The target is an archaeal mRNA interferase toxin of the RelE/StbE family, part of a type II toxin-antitoxin system. The site bound here is a mostly helical surface bordered by strand residues, and the binder is a helical miniprotein of 92 residues.

Target sequence: MTWTVKRTDTFLESLRSIRKNKEALTELDKKLKRLREDPLHLGGWLSGELHGKKSTRISSKYRLIFTPDETEKVVYLNWIDHRKTAYD

Starting binder sequence: MKETPFEFLAKLPNVEETARKSIEAMGILAGQSKDPEIRRRSKEALERFEKGEKAGDELKQNLLKIRVQLFLNEFGIDEDDFIRVASKLLNQ

Predicted complex (target, then binder):
Amino acid sequence: MTWTVKRTDTFLESLRSIRKNKEALTELDKKLKRLREDPLHLGGWLSGELHGKKSTRISSKYRLIFTPDETEKVVYLNWIDHRKTAYD
Amino acid sequence: MKETPFEFLAKLPNVEETARKSIEAMGILAGQSKDPEIRRRSKEALERFEKGEKAGDELKQNLLKIRVQLFLNEFGIDEDDFIRVASKLLNQ
């Protein structure tokens, strides 16, 4: 039981910003394999304007934003952005 | 904008051929290192690379991009050199 992983052009563009970040790339590799198997139990659901999307940490600075579609069994890789600190 | 390995690999439709030619390009470039430890370590890394994900997985293309970039970073390979060598191998 695996999900189809699809990416957006925005995701590809955001990879540029982390391409020299070994911590982020290594964790992203692990998370992408996890997403194929169980995206609903990875990370947490977002609220507000990002309702319907989830995020998971990929480094101290960055998080992956993704959208699981359970009906189609597809997970969309939306983008990578800066994490808010835990004290926000 | 200057093309990175991420954009270069993303436009190539045949994931299996792209993976093979990427591995070959990385091997050629890492093998040109004057540091024998880099030549040894890169060869070992490429052997593990080839034992990774099998063909037919939609995820494979995204993992390829990440793993190529990690290899280039680890062994100090110039991104433009990689694109040039991989492009030549894919046009044979």

The site has a hydrophobic floor, including target F11, L12, L15, L25, L28 and L32. Around it lie basic side chains such as R7, R16, R19, K20, K22, K33 and R36, along with the acidic D29. The starting binder, our first working design, meets it mainly through helices 1 and 4. Every structure and every effect on binding described here is computed, not measured.

## Mutant 1: positions 57, 69 and 70

Computationally, the binder carrying D57->S + Q69->F + L70->M binds far less favorably than the working design. All three positions lie on helix 4, where D57 forms a salt bridge with target R36, Q69 rests against target R19 and L25, and L70 against target K22 and L25. The mutant cannot be placed reliably on the target, and the damage cannot be assigned to any one substitution.

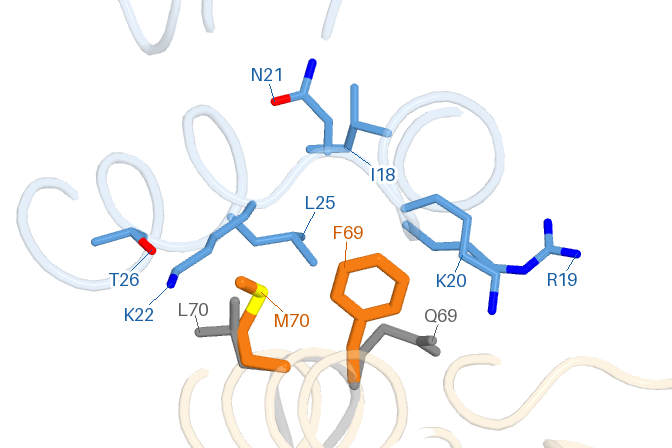
L70->M and Q69->F are overlaid on the earlier pose near target R19, K22 and L25, with old side chains in gray, new ones in orange and target residues in blue. Each close-up shows one of several predicted models, with close polar atoms joined by dashes; the description keeps to bonds found in a majority of the models.

## Mutant 2: position 7

In terms of predicted binding, E7->G makes the binder far inferior to the working design. E7, on helix 1, lies against target R16 and pairs with its charge. With glycine there, no dependable binding arrangement emerges. Glycine both removes the salt bridge and tends to loosen a helix, so either effect could be responsible.

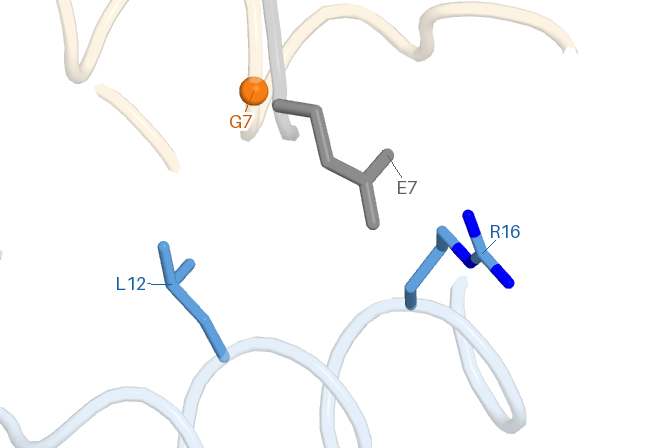
E7->G is shown beside target L12 and R16.

## Mutant 3: position 63

Next comes L63->Y, and this binder is predicted to bind much more weakly than the working design. L63 sits on helix 4 among target D29, L32 and K33. The mutant's position on the target is uncertain, but a plausible reading is that a space suited to leucine cannot take a longer aromatic side chain with a polar tip.

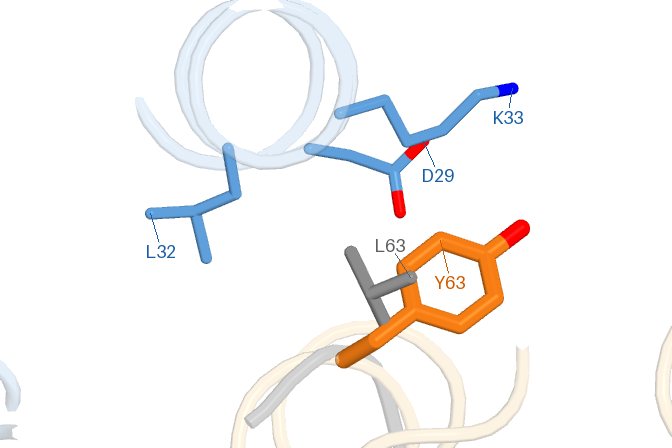
L63->Y is overlaid on the earlier pose beside target D29, L32 and K33.

## Mutant 4: positions 23, 58 and 70

With I23->R + E58->P + L70->M, affinity is expected to fall sharply. I23, on helix 2, has no lasting target contact, E58 only grazes target T4 and V5, and L70 touches target K22 and L25. No trustworthy complex emerges. Proline might disturb helix 4, or arginine the binder's own packing. L70->M has now appeared in two poor mutants, but never alone, so its own effect is unknown.

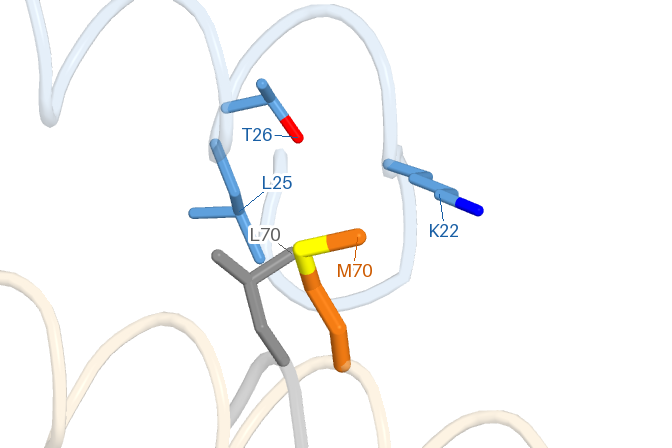
L70->M is overlaid on the earlier pose near target K22, L25 and T26.

## Mutant 5: positions 7, 57 and 67

Predicted affinity for the E7->D + D57->N + R67->Y mutant goes down steeply. The original residues form salt bridges with target R16, R36 and D29, respectively, although R67 also sits near the like charge of target K33. Shortening one partner and neutralizing two may disrupt these pairings, but the mutant has no reliable bound structure in which to check this.

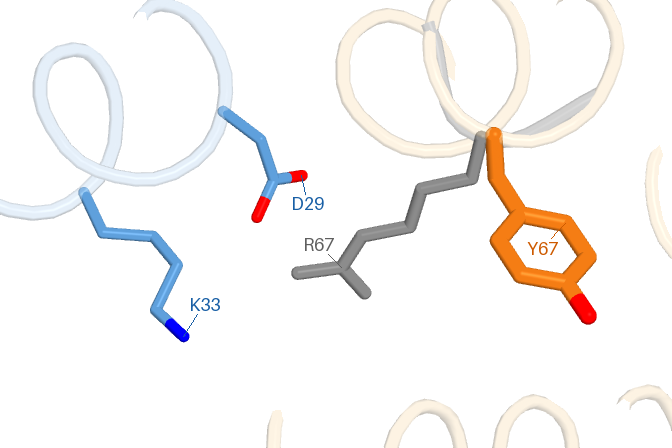
R67->Y is overlaid on the earlier pose beside target D29 and K33.

## Mutant 6: position 65

K65->G improves predicted binding. On helix 4, K65 touches target L12 but holds its positive charge close to target R7, whereas glycine makes no persistent contact. Elsewhere, binder T4 gains contact with target R16, while binder E7 and I66 lose their packing against target R16 and D29, respectively. Relief of charge repulsion probably outweighs these losses and glycine's usual cost in a helix. The working design now carries G65.

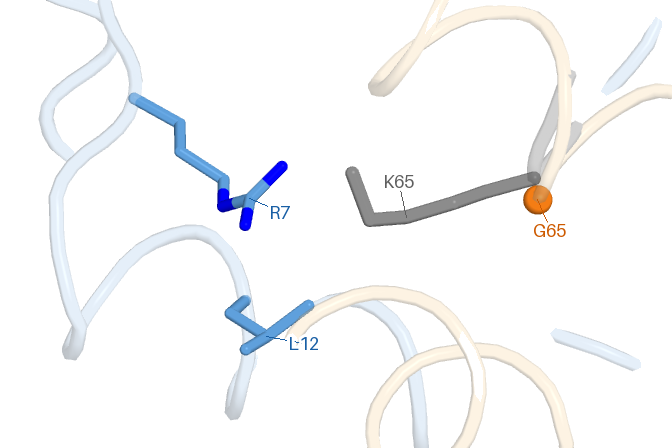
K65->G is shown with target R7 and L12.

## Mutant 7: position 70

Computationally, the binder carrying L70->F binds less favorably than the working design. Leucine reaches both K22 and L25 of the target, while phenylalanine keeps only K22. The flat ring seems to fit the hydrophobic floor less well than branched leucine, a reminder that a larger side chain need not make more contact.

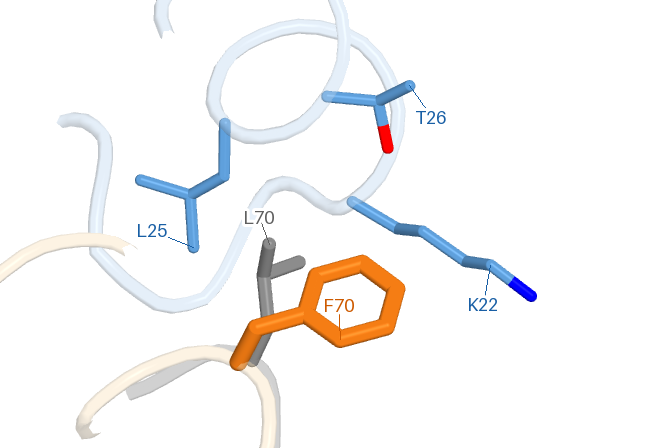
L70->F is shown near target K22, L25 and T26.

## Mutant 8: position 79

In terms of modelled binding, E79->W leaves the binder far behind the working design. E79, on helix 5, leans on target R19 and forms salt bridges with both R19 and K20. The mutant finds no convincing placement, plausibly because a bulky neutral ring cannot replace an acid facing two basic residues.

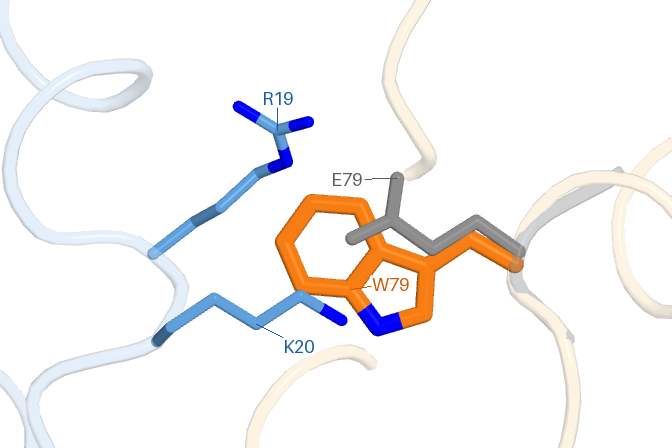
E79->W is overlaid on the earlier pose beside target R19 and K20.

## Mutant 9: positions 45, 48 and 62

The next mutant is A45->S + R48->K + N62->I, which is predicted to bind more strongly than the working design. Positions 45 and 48, on helix 3, make no regular target contact before or after. On helix 4, N62 gives up a hydrogen bond to target R7, and isoleucine settles against target R7 and F11. Binder F6 also gains target L25, while binder E58 gains contact with target K6 and a hydrogen bond to the backbone of target R7.

Hydrophobic packing at position 62 is a likely contributor, though this mutant does not isolate it. All three substitutions enter the working design.

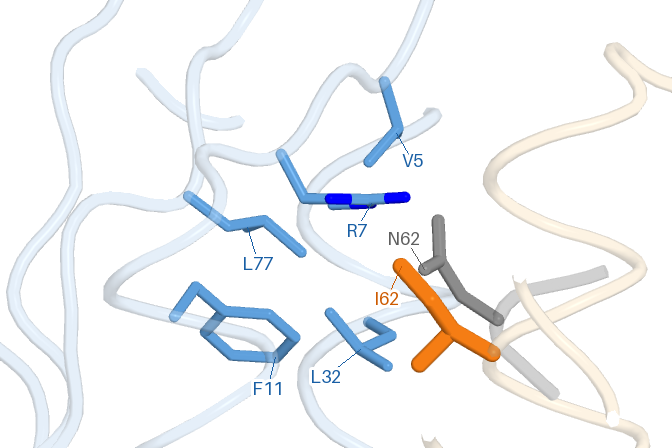
N62->I is shown among target V5, R7, F11, L32 and L77.

## Mutant 10: positions 10, 59 and 66

With A10->W + L59->W + I66->Y, affinity is expected to decrease greatly. Binder A10 faces target L12, L59 touches target V5, L32 and R36, and I66 lies against target L25, L28 and D29. The mutant has no well-defined bound position. Three large aromatics may crowd surfaces that already meet, but their separate effects are unknown.

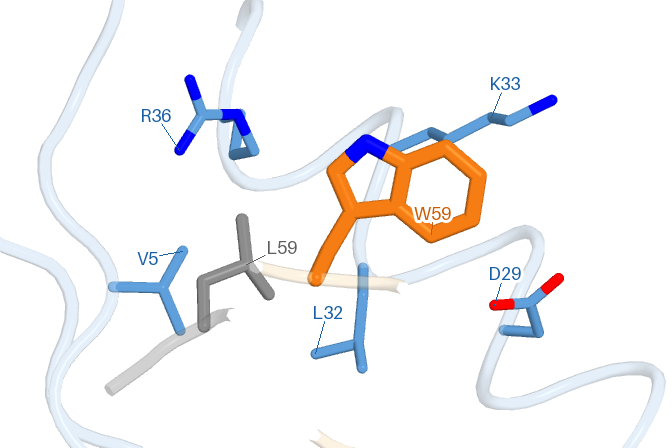
L59->W is shown near target V5, L32, K33 and R36.

## Mutant 11: position 69

Predicted affinity for the Q69->W mutant goes down. Tryptophan keeps glutamine's contacts with target R19 and L25 and adds target L15. However, binder T4 and F6 both lose target R19, and F6 trades target L25 for L12. The ring appears to gain its contact at the expense of helix 1 and the loop before it, which is why a substitution's neighbors deserve a look too.

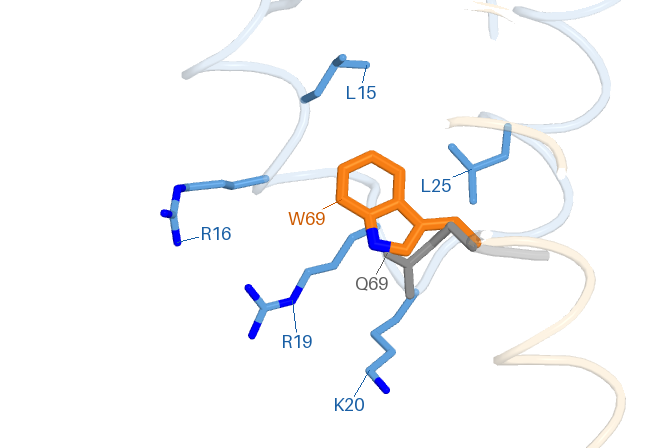
Q69->W is shown with target L15, R19 and L25.

## Mutant 12: position 62

I62->Q greatly weakens predicted binding. Isoleucine's packing against target R7 and F11 disappears, and glutamine merely brushes target V5, K6 and L32. Binder F6 loses target L25, although binder L63 gains target K33. This single substitution shows that position 62 matters, and suggests that the patch around F11 prefers a hydrophobic side chain to an amide.

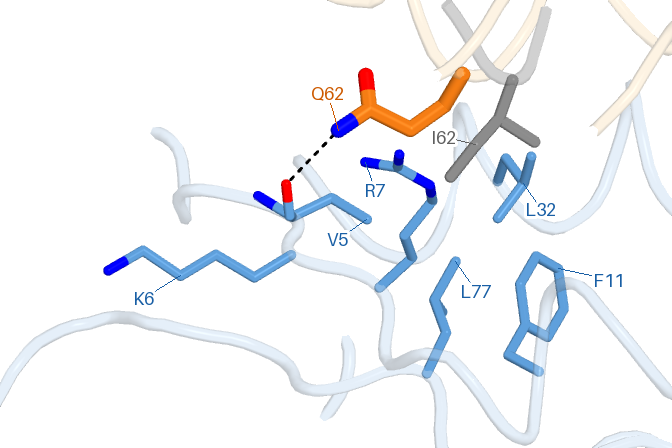
I62->Q is shown among target V5, K6, R7, F11 and L32.

## Mutant 13: position 79 again

Computationally, E79->W, now made in the design containing S45, K48 and I62, binds unfavorably compared with the working design. This time the complex can be read: tryptophan still touches target R19, but the salt bridges to R19 and K20 are gone. Binder T4 and F6 also lose target R19, and F6 loses target L25. The penalty is milder than before, yet both backgrounds point to the value of negative charge here.

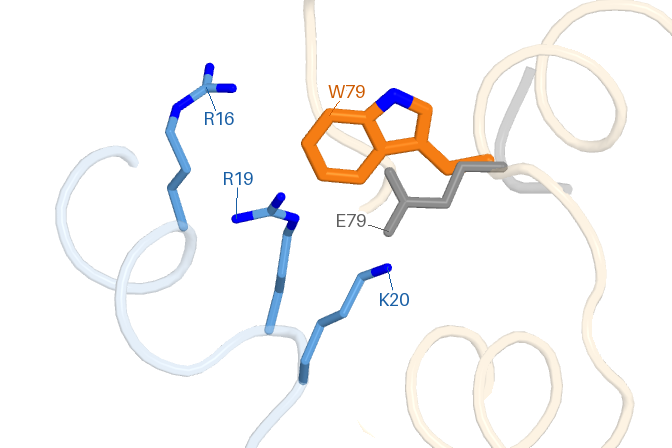
E79->W is shown near target R16, R19 and K20.

## Mutant 14: position 58

In terms of predicted binding, E58->V puts the binder about on par with the working design. Glutamate touches target K6 and hydrogen-bonds to the backbone of target R7, while valine lies along V5, K6 and R7 of the same strand. Broader packing seems to offset the lost bond. The working design keeps E58.

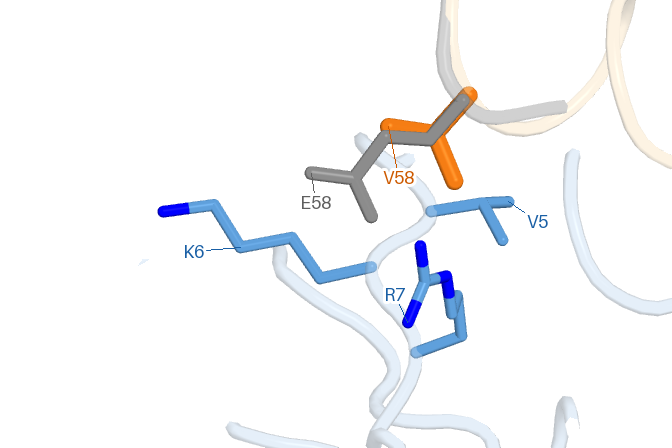
E58->V is shown beside target V5, K6 and R7.

## Mutant 15: position 58 again

Next is E58->W, and this binder is predicted to bind more weakly than the working design. Tryptophan gives up glutamate's hold on target K6 and R7 and finds no stable contact of its own. A salt bridge gained between binder D57 and target R36 does not make up the difference. Since valine is tolerated, size or shape is a likelier problem than lost charge.

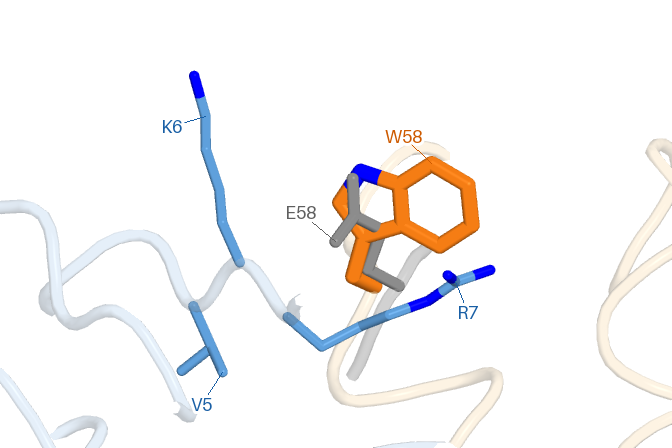
E58->W is shown beside target V5, K6 and R7.

## Mutant 16: position 59

With L59->E, affinity is expected to increase. Leucine at this helix 4 position touches target V5, L32 and R36. Glutamate lets go of L32 but keeps the other two and adds a salt bridge to R36. Its methylene groups apparently supply enough packing while its carboxylate matches the arginine. E59 joins the working design.

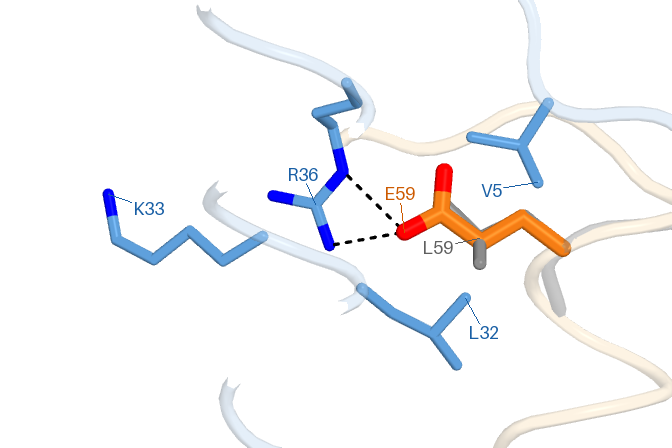
L59->E is shown with target V5, L32, K33 and R36.

## Mutant 17: position 66

Predicted affinity for the I66->H mutant drops a long way. Histidine still reaches target L25 and L28 but loses target D29. Along helix 4, I62 loses target F11, L63 loses target D29, and R67 comes near the like charge of target K33. A polar ring probably suits the leucine floor poorly and may unsettle the seating of the helix.

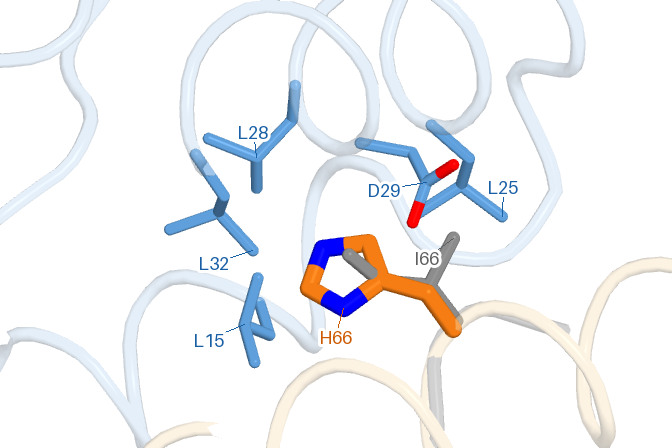
I66->H is shown among target L15, L25, L28, D29 and L32.

## Mutant 18: position 6

F6->M has essentially no effect on predicted binding. From helix 1, both side chains reach target L15, R19 and L25. The position seems to call for a sizable hydrophobic group without needing an aromatic ring. F6 stays in the working design.

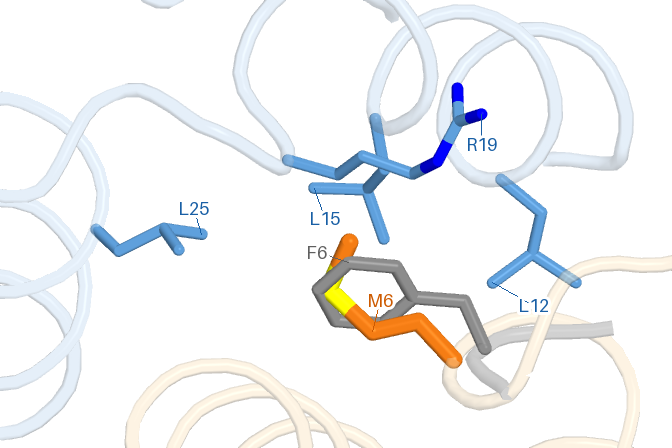
F6->M is shown with target L12, L15, R19 and L25.

## Mutant 19: position 59 again

Computationally, the binder carrying E59->Q binds less favorably than the working design. Glutamine keeps the contacts with target V5 and R36, but exchanges the R36 salt bridge for a hydrogen bond to the backbone of target L32. The two side chains are nearly the same shape, so charge is the likely source of glutamate's advantage. E59 is retained.

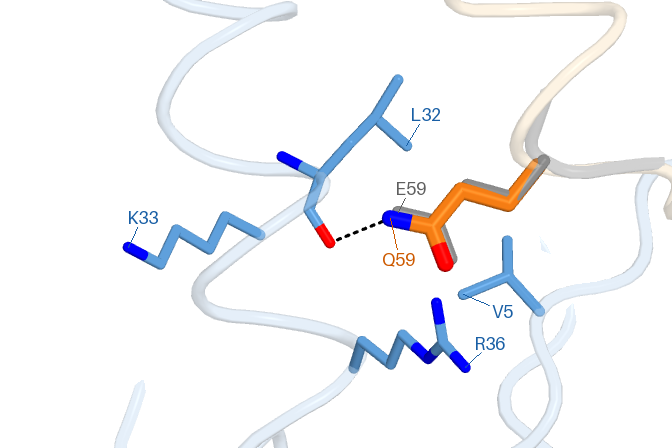
E59->Q is shown with target V5, L32, K33 and R36.

## The resulting design

The best design overall is mutant 16, which carries A45->S + R48->K + L59->E + N62->I + K65->G relative to the start. It is predicted to bind far better than the starting binder, and its interface is modelled with confidence.

Final binder sequence: MKETPFEFLAKLPNVEETARKSIEAMGILAGQSKDPEIRRRSKESLEKFEKGEKAGDEEKQILLGIRVQLFLNEFGIDEDDFIRVASKLLNQ

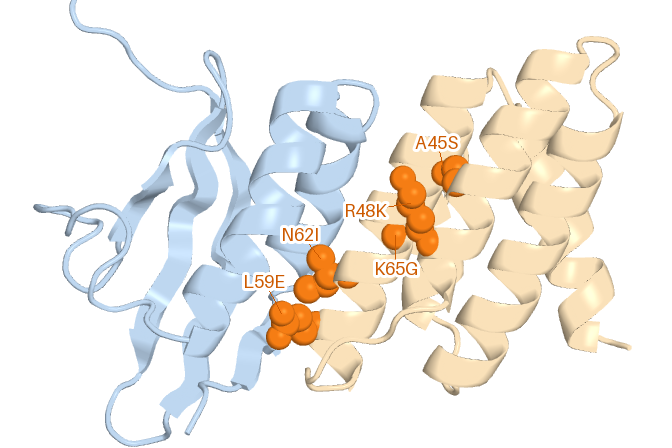
The whole final complex is shown with the target in pale blue, the binder in pale orange and the side chains that differ from the start as orange spheres.

The predictions favor a binder that lays aliphatic side chains from helix 4 on the target's hydrophobic floor: I62 against target F11 and L32, L63 against L32, I66 against L25 and L28, and L70 against L25. Binder Q69 lies alongside, on target R19 and L25. Helix 1 adds A10 against target L12, and either phenylalanine or methionine at position 6.

Around this core, the predictions favor acids facing the target's basic rim, with binder E7 at target R16, E59 at R36, and E79 at R19 and K20. Binder R67 pairs with target D29, though it is never changed alone. At position 65, near target R7, glycine does better than lysine, and position 58 accepts glutamate or valine against the target's strand.

The changes to avoid, by these predictions, are polar side chains at binder positions 62 and 66, positive charge at 65, and removal of the acids at 7, 59 and 79. Extra aromatic bulk is also disfavored, since it lowers predicted binding when introduced singly at 58, 63, 69, 70 or 79.